# Designing a nanobody against a GntR family regulator

The target is a GntR family transcriptional regulator from Comamonadaceae: MNKPIKITQQSDGSEDGYDRVVSFLRDQLLTGQLKTGDRLLPERDLASALGVSRPVIREALRALATLGALEIKRGFGTVVREPNFTALSDYFGLVLAQQAGAVDDVMQARIAIERQAIRLACTRALAQDLDKLTQALQAIKETIGDPVKGGAADFHFHTMIVEAAHSPALSSVYAAVAKLLQQSHTERRRAIASVPGVDSYLVDHHEAIMVAIRRKNPSEADALLAEHFEIGANLREDAAQVAAQRRGKPRVTQRMS

The starting nanobody, numbered sequentially along its chain: EVQLVESGGGLVQPGGSLRLSCAASGRISSNYLIAWFRQAPGQEREFVAGIALELDLPLYADSVRGRFTNSRDNSKNTLYLQMNSLRAEDTAVYYCAAKRFRLTVAPYEASEYDYWGQGTLVTVSS

Structure prediction before any mutation:
């Protein structure tokens, strides 16, 4: 049974004031008592109001600002922000940098999130979500010959699927994953640019995914999306083998998507 | 609604002590700040002390720190202001007031308080 716990100033005389303040501010944000755009009291007044020193307030505000929940504006004060995912992406980047090949594995997280999101989209998508998917498909068609714009348009289509799921948790984690993959979209698209017929295939397959969502069949939509990722990896392998044959050297094949 | 009733005012000599009470009734939730204000003749209401209920955290104006102590009795829904080392400048009508505790609004702004008691007179005179 998980109920909100009322914060008390004193359970004994030794509790860390910093932890208490951070927990209280976090609870205010989570319960909506502090809303995006709210301006907090100056540090001196916060210290007085919360019964701690000014350095403790400064540290607590900086911690929450690092997480993206607050913005400390010089000369204006501290304002509650719409959370952004830079801090989460940066943290993932640091963790993954400790392991060889772990950054490439971020695609596994993307795949897992999108496959669950597409299943939810089949039952949760609104008319406006379907309109956005149609527009995103059109953008893929218009940019298919340009790896930079085409990679961005492709990724935007997949983002619209996640948004159509109407799952704040999936959207939040996906945004962090998306930032980690941002630099690789063009590279993945360029890897298959010379494969014959790839342009029409990409358009047709994205359209099939959109149609499956409109049909409201979660198993079909999920299977098409899983196939979409598998085919992308195979196309990168095929392009790598063709390039190796032209040079006469064996190549290390890589998955594409 | 919230209702607040003060008691405990009176005449006291400089250096003396008094204990004020604020009995709160009605729908008091844990996110309220209950505060004492005072108003001397010809002056505006001035924040004296308060308690943020959720945090069980006493707050004090600089002019009274170390001399005045907030406390509460949760079983009676009553807040107390123990006033020690009283001075002539502490002479005022003391009011209990309540509002929601927010980190966006200073606790010392009387205009931000929604509920007020009737006041109790404290006179510090030889």
């Amino acid at each position: 049974m998980n109920k909100p716990i009322k914060i008390t100033q004193q359970s004994d005389g030794s509790e860390d004031g910093y932890d208490r303040v951070v927990s209280f501010l976090r609870d205010q944000l989570l319960t909506g008592q502090l809303k995006t755009g709210d301006r907090l009291l100056p540090e001196r007044d916060l210290a007085s109001a919360l019964g701690v020193s000014r350095p403790v307030i400064r540290e607590a505000l900086r911690a929450l600002a690092t997480l993206g929940a607050l913005e400390i504006k010089r000369g204006f004060g501290t304002v509650v922000r719409e959370p952004n995912f830079t801090a989460l992406s940066d943290y993932f980047g640091l963790v993954l940098a400790q392991q060889a090949g772990a950054v490439d594995d971020v695609m596994q997280a993307r795949i897992a999130i999108e496959r669950q999101a597409i299943r939810l989209a089949c039952t949760r998508a609104l008319a406006q979500d379907l309109d956005k998917l149609t527009q995103a498909l059109q953008a893929i068609k218009e940019t298919i010959g340009d790896p930079v714009k085409g990679g961005a348009a492709d990724f935007h289509f997949h983002t619209m699927i996640v948004e159509a799921a109407h799952s704040p948790a999936l959207s939040s984690v996906y945004a962090a994953v998306a930032k980690l993959l941002q630099q690789s979209h063009t590279e993945r698209r360029r890897a298959i640019a010379s494969v014959p017929g790839v342009d029409s295939y990409l358009v047709d397959h994205h359209e099939a995914i959109m149609v499956a969502i409109r049909r409201k069949n979660p198993s079909e939509a999920d299977a098409l999306l899983a196939e979409h990722f598998e085919i992308g990896a195979n196309l990168r392998e095929d392009a790598a083998q063709v390039a190796a044959q032209r040079r006469g050297k064996p190549r290390v094949t890589q998955r594409m998507s | 609604e919230v209702q607040l009733v003060e008691s405990g005012g009176g005449l006291v000599q400089p250096g003396g002590s008094l204990r004020l009470s604020c009995a709160a009734s009605g729908r008091i939730s844990s996110n309220y700040l209950i505060a004492w204000f005072r108003q001397a003749p010809g002056q505006e209401r001035e924040f004296v002390a308060g308690i943020a209920l959720e945090l069980d955290l006493p707050l004090y104006a600089d002019s009274v720190r170390g001399r005045f102590t907030n406390s509460r009795d949760n079983s009676k829904n009553t807040l107390y202001l123990q006033m020690n080392s009283l001075r002539a400048e502490d002479t005022a009508v003391y009011y209990c007031a309540a509002k929601r505790f927010r980190l966006t609004v200073a606790p010392y702004e009387a205009s931000e308080y929604d509920y007020w008691g009737q006041g109790t007179l404290v006179t510090v005179s030889s």

Every structure and effect on binding here comes from a prediction model, so each is a plausible guess rather than a measurement.

## K99I + V105T

The starting nanobody is the first baseline, and both substitutions fall in its CDR3. K99 has no steady contact with the target, while V105 only grazes target L41.

Predicted binding is weaker, and the baseline stays. The variant has no reliable bound structure, and the sparse original contacts do not explain why.

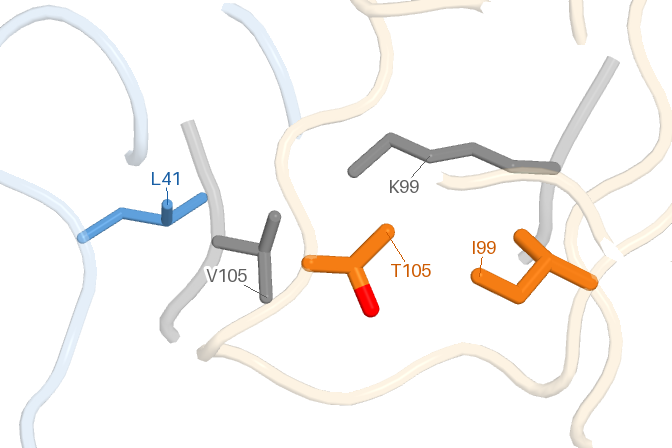
K99I + V105T near target L41, with old side chains in gray, new ones in orange and target residues in blue. Only one of the repeated predictions is pictured each time, with dashes for its possible hydrogen bonds; only those that persist from model to model count as bonds in the text.

## L57A + P107R

Binder L57, in CDR2, rests against target Q9, L50 and G51. P107, in CDR3, lightly touches target L41.

The pair is predicted to be damaging and is dropped. Its position on the target becomes uncertain. Alanine removes most of a nonpolar side chain, while arginine replaces a rigid ring with a flexible, charged group, so either could be responsible.

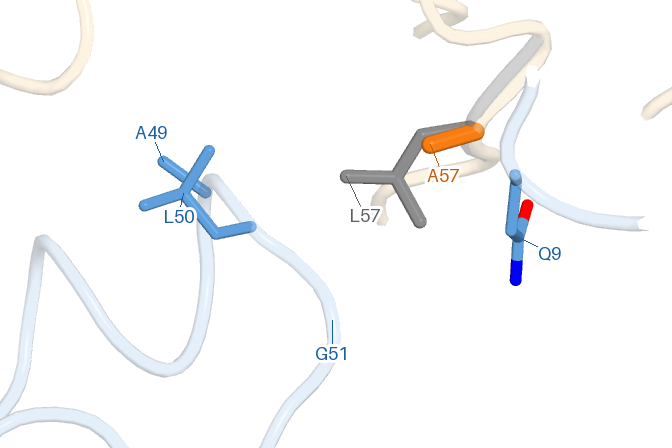
L57A laid onto the earlier pose, with target Q9, A49, L50 and G51.

## E54Q + A106L

Binder E54, in CDR2, skims target I7, F24 and Q28. A106, in CDR3, just reaches target L41.

These substitutions are predicted to be tolerated, with no clear gain, so the baseline stands. The nanobody shifts: Q54 lies against target F24 and hydrogen-bonds to D27, L106 meets target L41 and D45, and L55 reaches target R20. However, binder Y108 loses its hydrogen bond and packing with target D45. The gains and losses may roughly cancel.

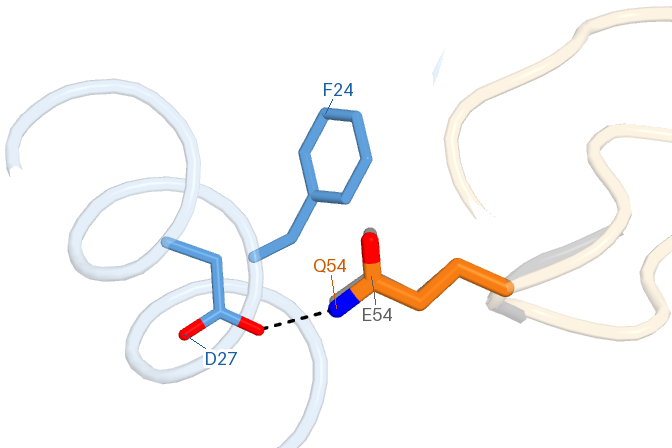
E54Q with target F24 and D27, the old binder laid onto the new pose.

## L59G + P107L

In CDR2, binder L59 sits against target A49. P107 again starts from its slight contact with target L41.

This variant is predicted to weaken binding and is set aside. No dependable arrangement of the complex emerges. Glycine removes the side chain that met target A49, and both substitutions allow more backbone freedom, which may unsettle the loops.

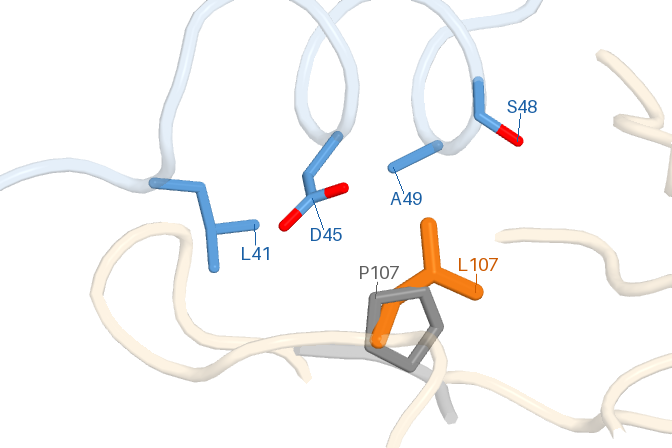
P107L with target L41, D45, S48 and A49.

## F101Y + P107R

Binder F101, in CDR3, nestles against target F24, A49 and L50. Its substitution is paired with arginine at P107, on the edge of target L41.

The combination is predicted to be harmful and is not kept. The model cannot place it with confidence. A tyrosine hydroxyl may be unwelcome among nonpolar groups, but every variant that replaces P107 has also fared worse, so the blame cannot be assigned.

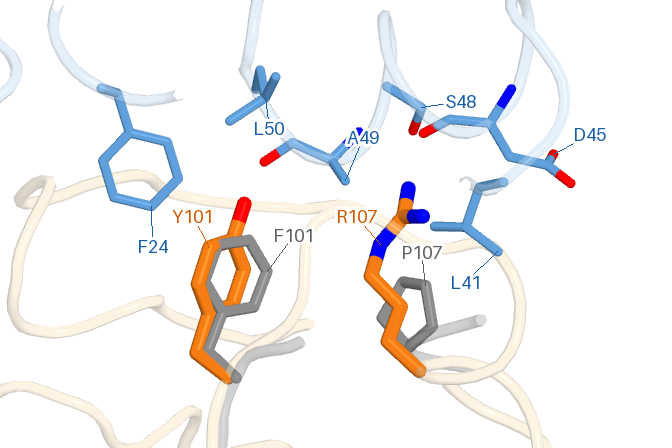
F101Y + P107R laid onto the earlier pose, with target F24, L41, D45, S48, A49 and L50.

## S30W + L55V

Binder S30, in CDR1, makes no lasting target contact. L55, in CDR2, leans on target I7 and F24.

Predicted binding weakens, leaving the baseline unchanged. With no well-defined complex to inspect, the reasons are speculative: valine may fall short of the surface leucine reached, or the bulky tryptophan may crowd its surroundings.

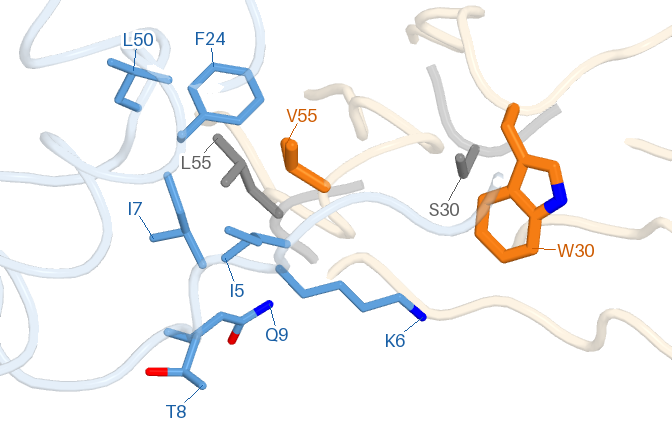
S30W + L55V with target I5 through Q9, F24 and L50.

## L55Y + L103F

Binder L55 contacts target I7 and F24. L103, in CDR3, sits among the target's hydrophobic F24, L25, L34, L46 and L50, and its backbone hydrogen-bonds to that of target L41.

Together these substitutions are predicted to strengthen binding, and the variant becomes the baseline. The nanobody repositions, with F103 lying against target F24 and keeping the backbone bond, while Y55 only brushes target P4. Binder L57 trades target L50 for A49, L59 moves from target A49 to D45, and F101 leaves target F24. Binder D62 gains a salt bridge to target R44.

An aromatic ring plausibly suits the hydrophobic patch, although this pair alone cannot separate the two substitutions.

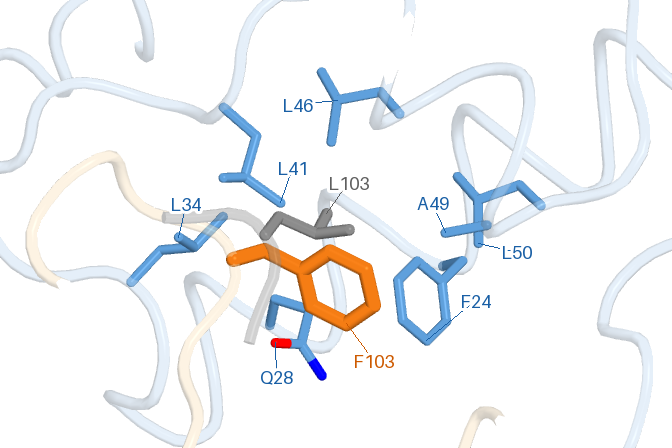
L103F with target F24, Q28, L34, L41, L46, A49 and L50.

## L57G + T104K

In the new baseline, binder L57 lies against target S48 and A49, and T104, in CDR3, against target D38.

Predicted binding is far weaker, and both substitutions are discarded. The binding mode is no longer clear. Lysine might seem a natural partner for aspartate, but a salt bridge needs suitable geometry. Its length may fit poorly here, or the loss of the L57 side chain may dominate.

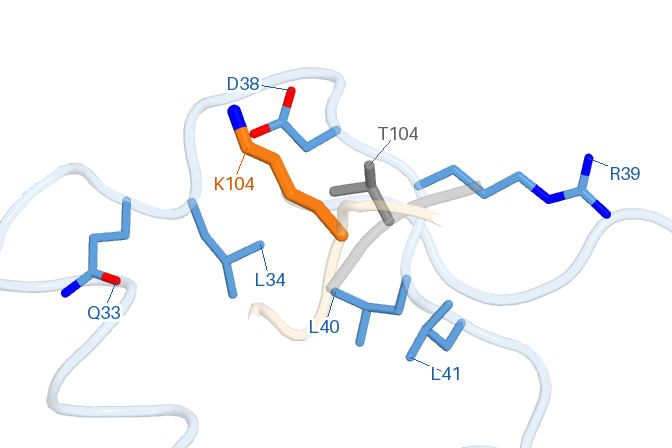
T104K with target Q33, L34 and D38 through L41.

## T104Q

This time only binder T104, the neighbor of target D38, changes.

Glutamine is predicted to be damaging, so threonine stays. The variant finds no convincing placement. Since both residues are polar and uncharged, shape is the likelier issue: short, β-branched threonine may support the loop in a way that longer side chains do not.

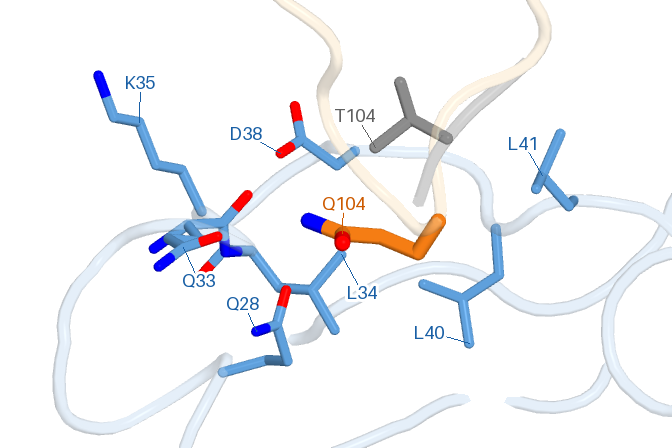
T104Q laid onto the earlier pose, with target Q28, Q33, L34, K35, D38, L40 and L41.

## F103N + P107W

Binder F103 contacts target F24 and makes the backbone hydrogen bond to L41. P107 remains at the fringe of target L41.

The pair is predicted to be very harmful and is rejected. The model no longer settles on a complex. Small, polar asparagine is probably a poor match for the hydrophobic patch, though exchanging proline for a large tryptophan may contribute.

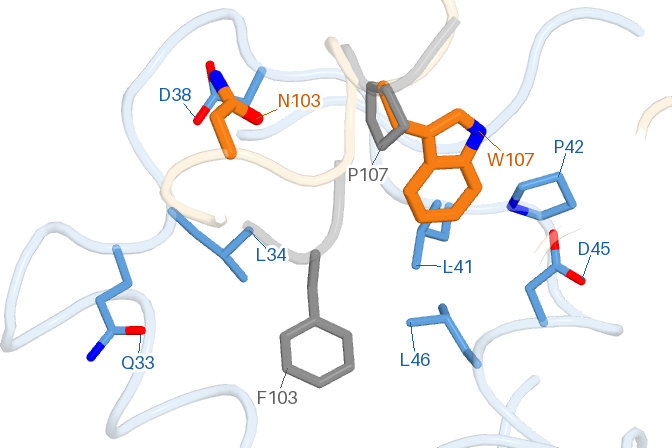
F103N + P107W with target Q33, L34, D38, L41, P42, D45 and L46.

## V105T + Y108F

Binder V105 now rests on target R39, and their backbones share a hydrogen bond. Y108, also in CDR3, hydrogen-bonds to target D45.

This variant is predicted to be advantageous and takes over as the baseline. T105, similar in shape to valine, preserves both interactions with target R39. F108 lacks the hydroxyl that bonded to target D45 and instead settles against target L41. Binder framework residue R65 also loses a salt bridge to target D45.

Nonpolar contact with target L41 may be worth more than these polar interactions, which compete with water, but neither substitution is isolated.

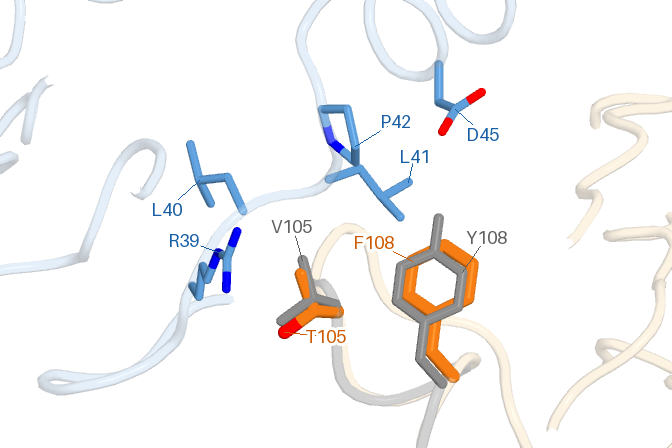
V105T + Y108F with target R39 through P42 and D45.

## F103L

This substitution restores the original leucine. In the current baseline, binder F103 is surrounded by target F24, L41, L46 and A49, and retains its backbone bond to L41.

The reversion is predicted to weaken binding sharply, so phenylalanine remains. With leucine, the bound structure is unresolved. As a lone substitution, this shows that the present design depends on F103. Leucine occupied the patch in the starting pose, but the shifted arrangement seems to need the larger, flat ring.

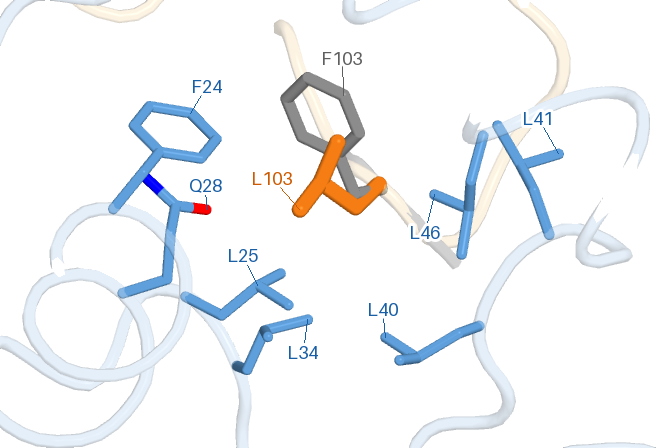
F103L with target F24, L25, Q28, L34, L40, L41 and L46.

## Y55R + T105R

Binder Y55 now touches target I7, while T105 has its side-chain contact and backbone bond with target R39.

Predicted binding is much weaker, and the baseline is retained. The nanobody shifts, leaving R55 only grazing target I5. R105 forms a salt bridge with target D38 in place of the interactions with R39, while binder R102 loses its own bridge to that aspartate. Binder F103 loses its backbone bond to target L41, and F101 its contact there.

There are gains, as binder L59 meets target L41, T104 meets target F24, and R65 pairs with target D45 again. They apparently cannot make up for losing the backbone pairing of CDR3.

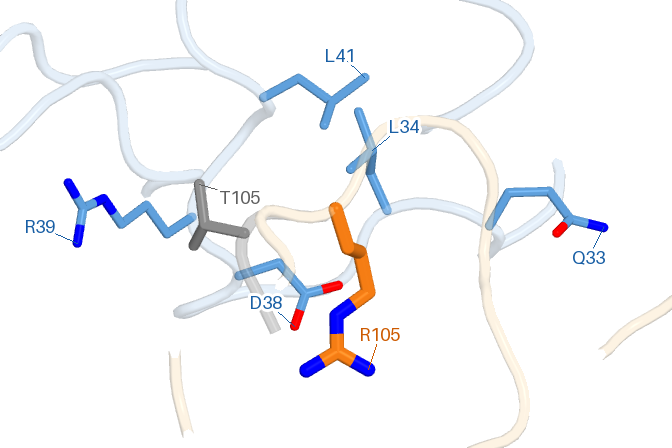
T105R with target Q33, L34, D38, R39 and L41, the old binder laid onto the new pose.

## T104Y + T105Q

These adjacent binder threonines lie against target D38 and R39, respectively, with T105 supplying a backbone hydrogen bond.

Replacing both is predicted to be severely damaging, and neither change is kept. No trustworthy complex results. Both replacements are larger and lack β-branching, which fits the idea that this stretch needs compact residues to lie along the target's loop.

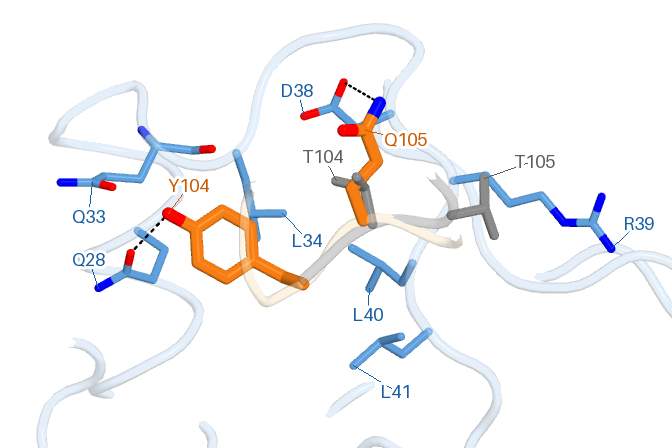
T104Y + T105Q with target Q28, Q33, L34 and D38 through L41.

## K99I

Binder K99, near the start of CDR3, still has no steady target contact.

On its own, isoleucine is predicted to be helpful, and it joins the baseline. I99 makes no steady contact either, but binder F108 gains one with target P42, suggesting an indirect effect on the loop's shape.

The baseline now holds both I99 and T105, the pair predicted to harm the starting design. Their effect evidently depends on the surrounding sequence, which now includes Y55, F103 and F108.

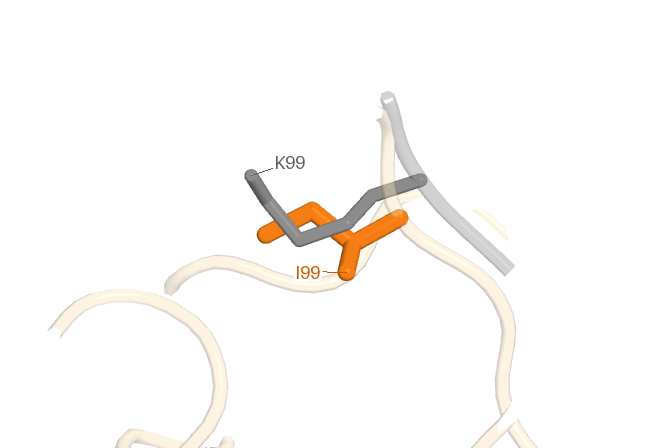
K99I, with no target residue close enough to be drawn.

## A106S

Binder A106 lies between T105 and P107 and has no consistent target contact in this baseline.

Adding a hydroxyl is predicted to weaken binding greatly, so alanine stays. The model loses any clear placement of the nanobody. Contacts do not explain this result, though serine may disturb the conformation of CDR3.

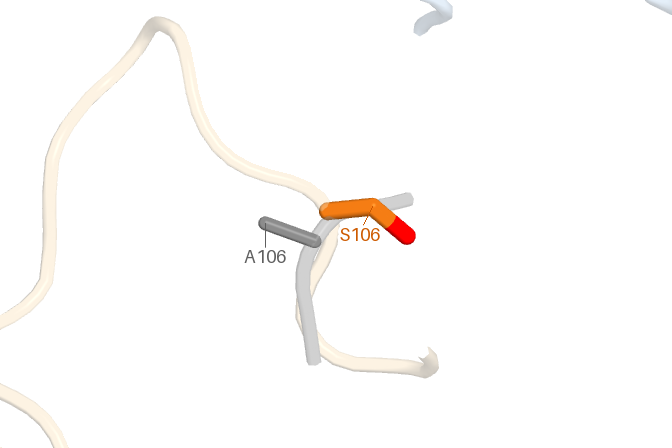
A106S laid onto the earlier pose, with no target residue close enough to be drawn.

## L33A + P58L

Binder L33, in CDR1, has no steady contact with the target. P58, in CDR2, only brushes target D45.

Predicted binding is stronger, and both substitutions are carried forward. A33 still makes no steady contact and L58 remains marginal, but binder L57 now also rests against target D45. Removing the proline may let CDR2 adjust, or the smaller residue at 33 may give the loops room.

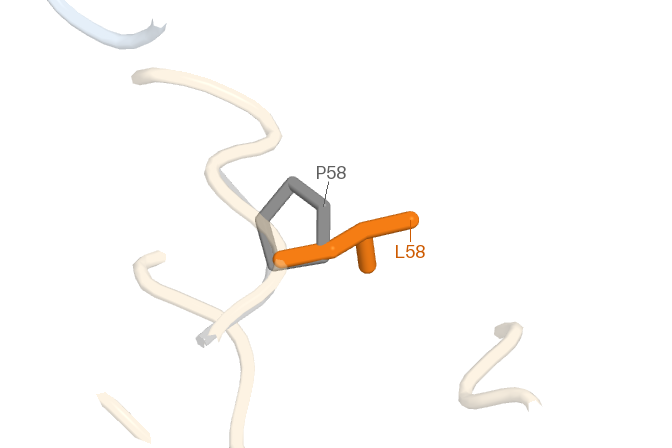
P58L, with no target residue close enough to be drawn.

## The final design

The best design carries L33A + L55Y + P58L + K99I + L103F + V105T + Y108F. Its predicted binding is far stronger than that of the starting nanobody, although the modelled interface is only moderately certain.

Its sequence is: EVQLVESGGGLVQPGGSLRLSCAASGRISSNYAIAWFRQAPGQEREFVAGIALEYDLLLYADSVRGRFTNSRDNSKNTLYLQMNSLRAEDTAVYYCAAIRFRFTTAPFEASEYDYWGQGTLVTVSS

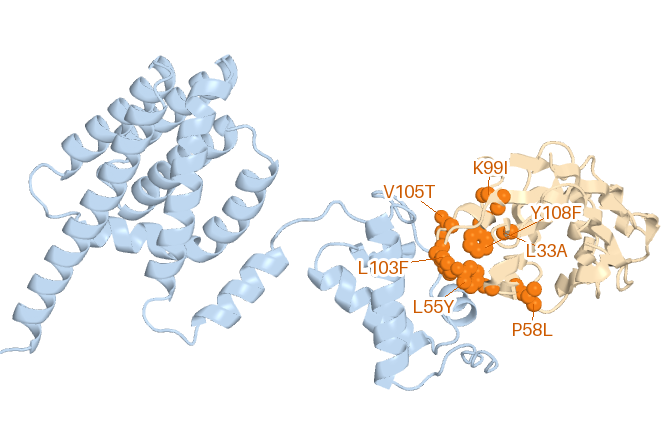
The final complex, with the target in pale blue, the binder in pale orange and side chains that differ from the start as orange spheres.

## What the predictions favor

The predictions favor a CDR3 that combines hydrophobic packing with backbone pairing. Binder position 103 calls for phenylalanine, which sits among target F24, L41, L46, A49 and L50. Binder F101 and F108 add aromatic contact with target L41, and F108 also reaches P42. The backbones of binder residues 103 and 105 hydrogen-bond to target L41 and R39, with compact threonines favored at 104 and 105. Binder R102 forms a salt bridge with target D38.

In CDR2, binder L57 covers target D45, S48 and A49, and L59 also meets D45. Away from direct contact, isoleucine at binder position 99 and alanine at 106 are favored in this sequence context. Binder R65 and R102 lie near the like-charged target R44 and K35, respectively, but whether relieving that would help is untested.

The predictions argue against shrinking F103, lengthening the side chains at 104 and 105, or giving up the backbone bonds for a new salt bridge. Shortening L57 or L59 and replacing P107 also look risky, although those changes appear only in paired substitutions.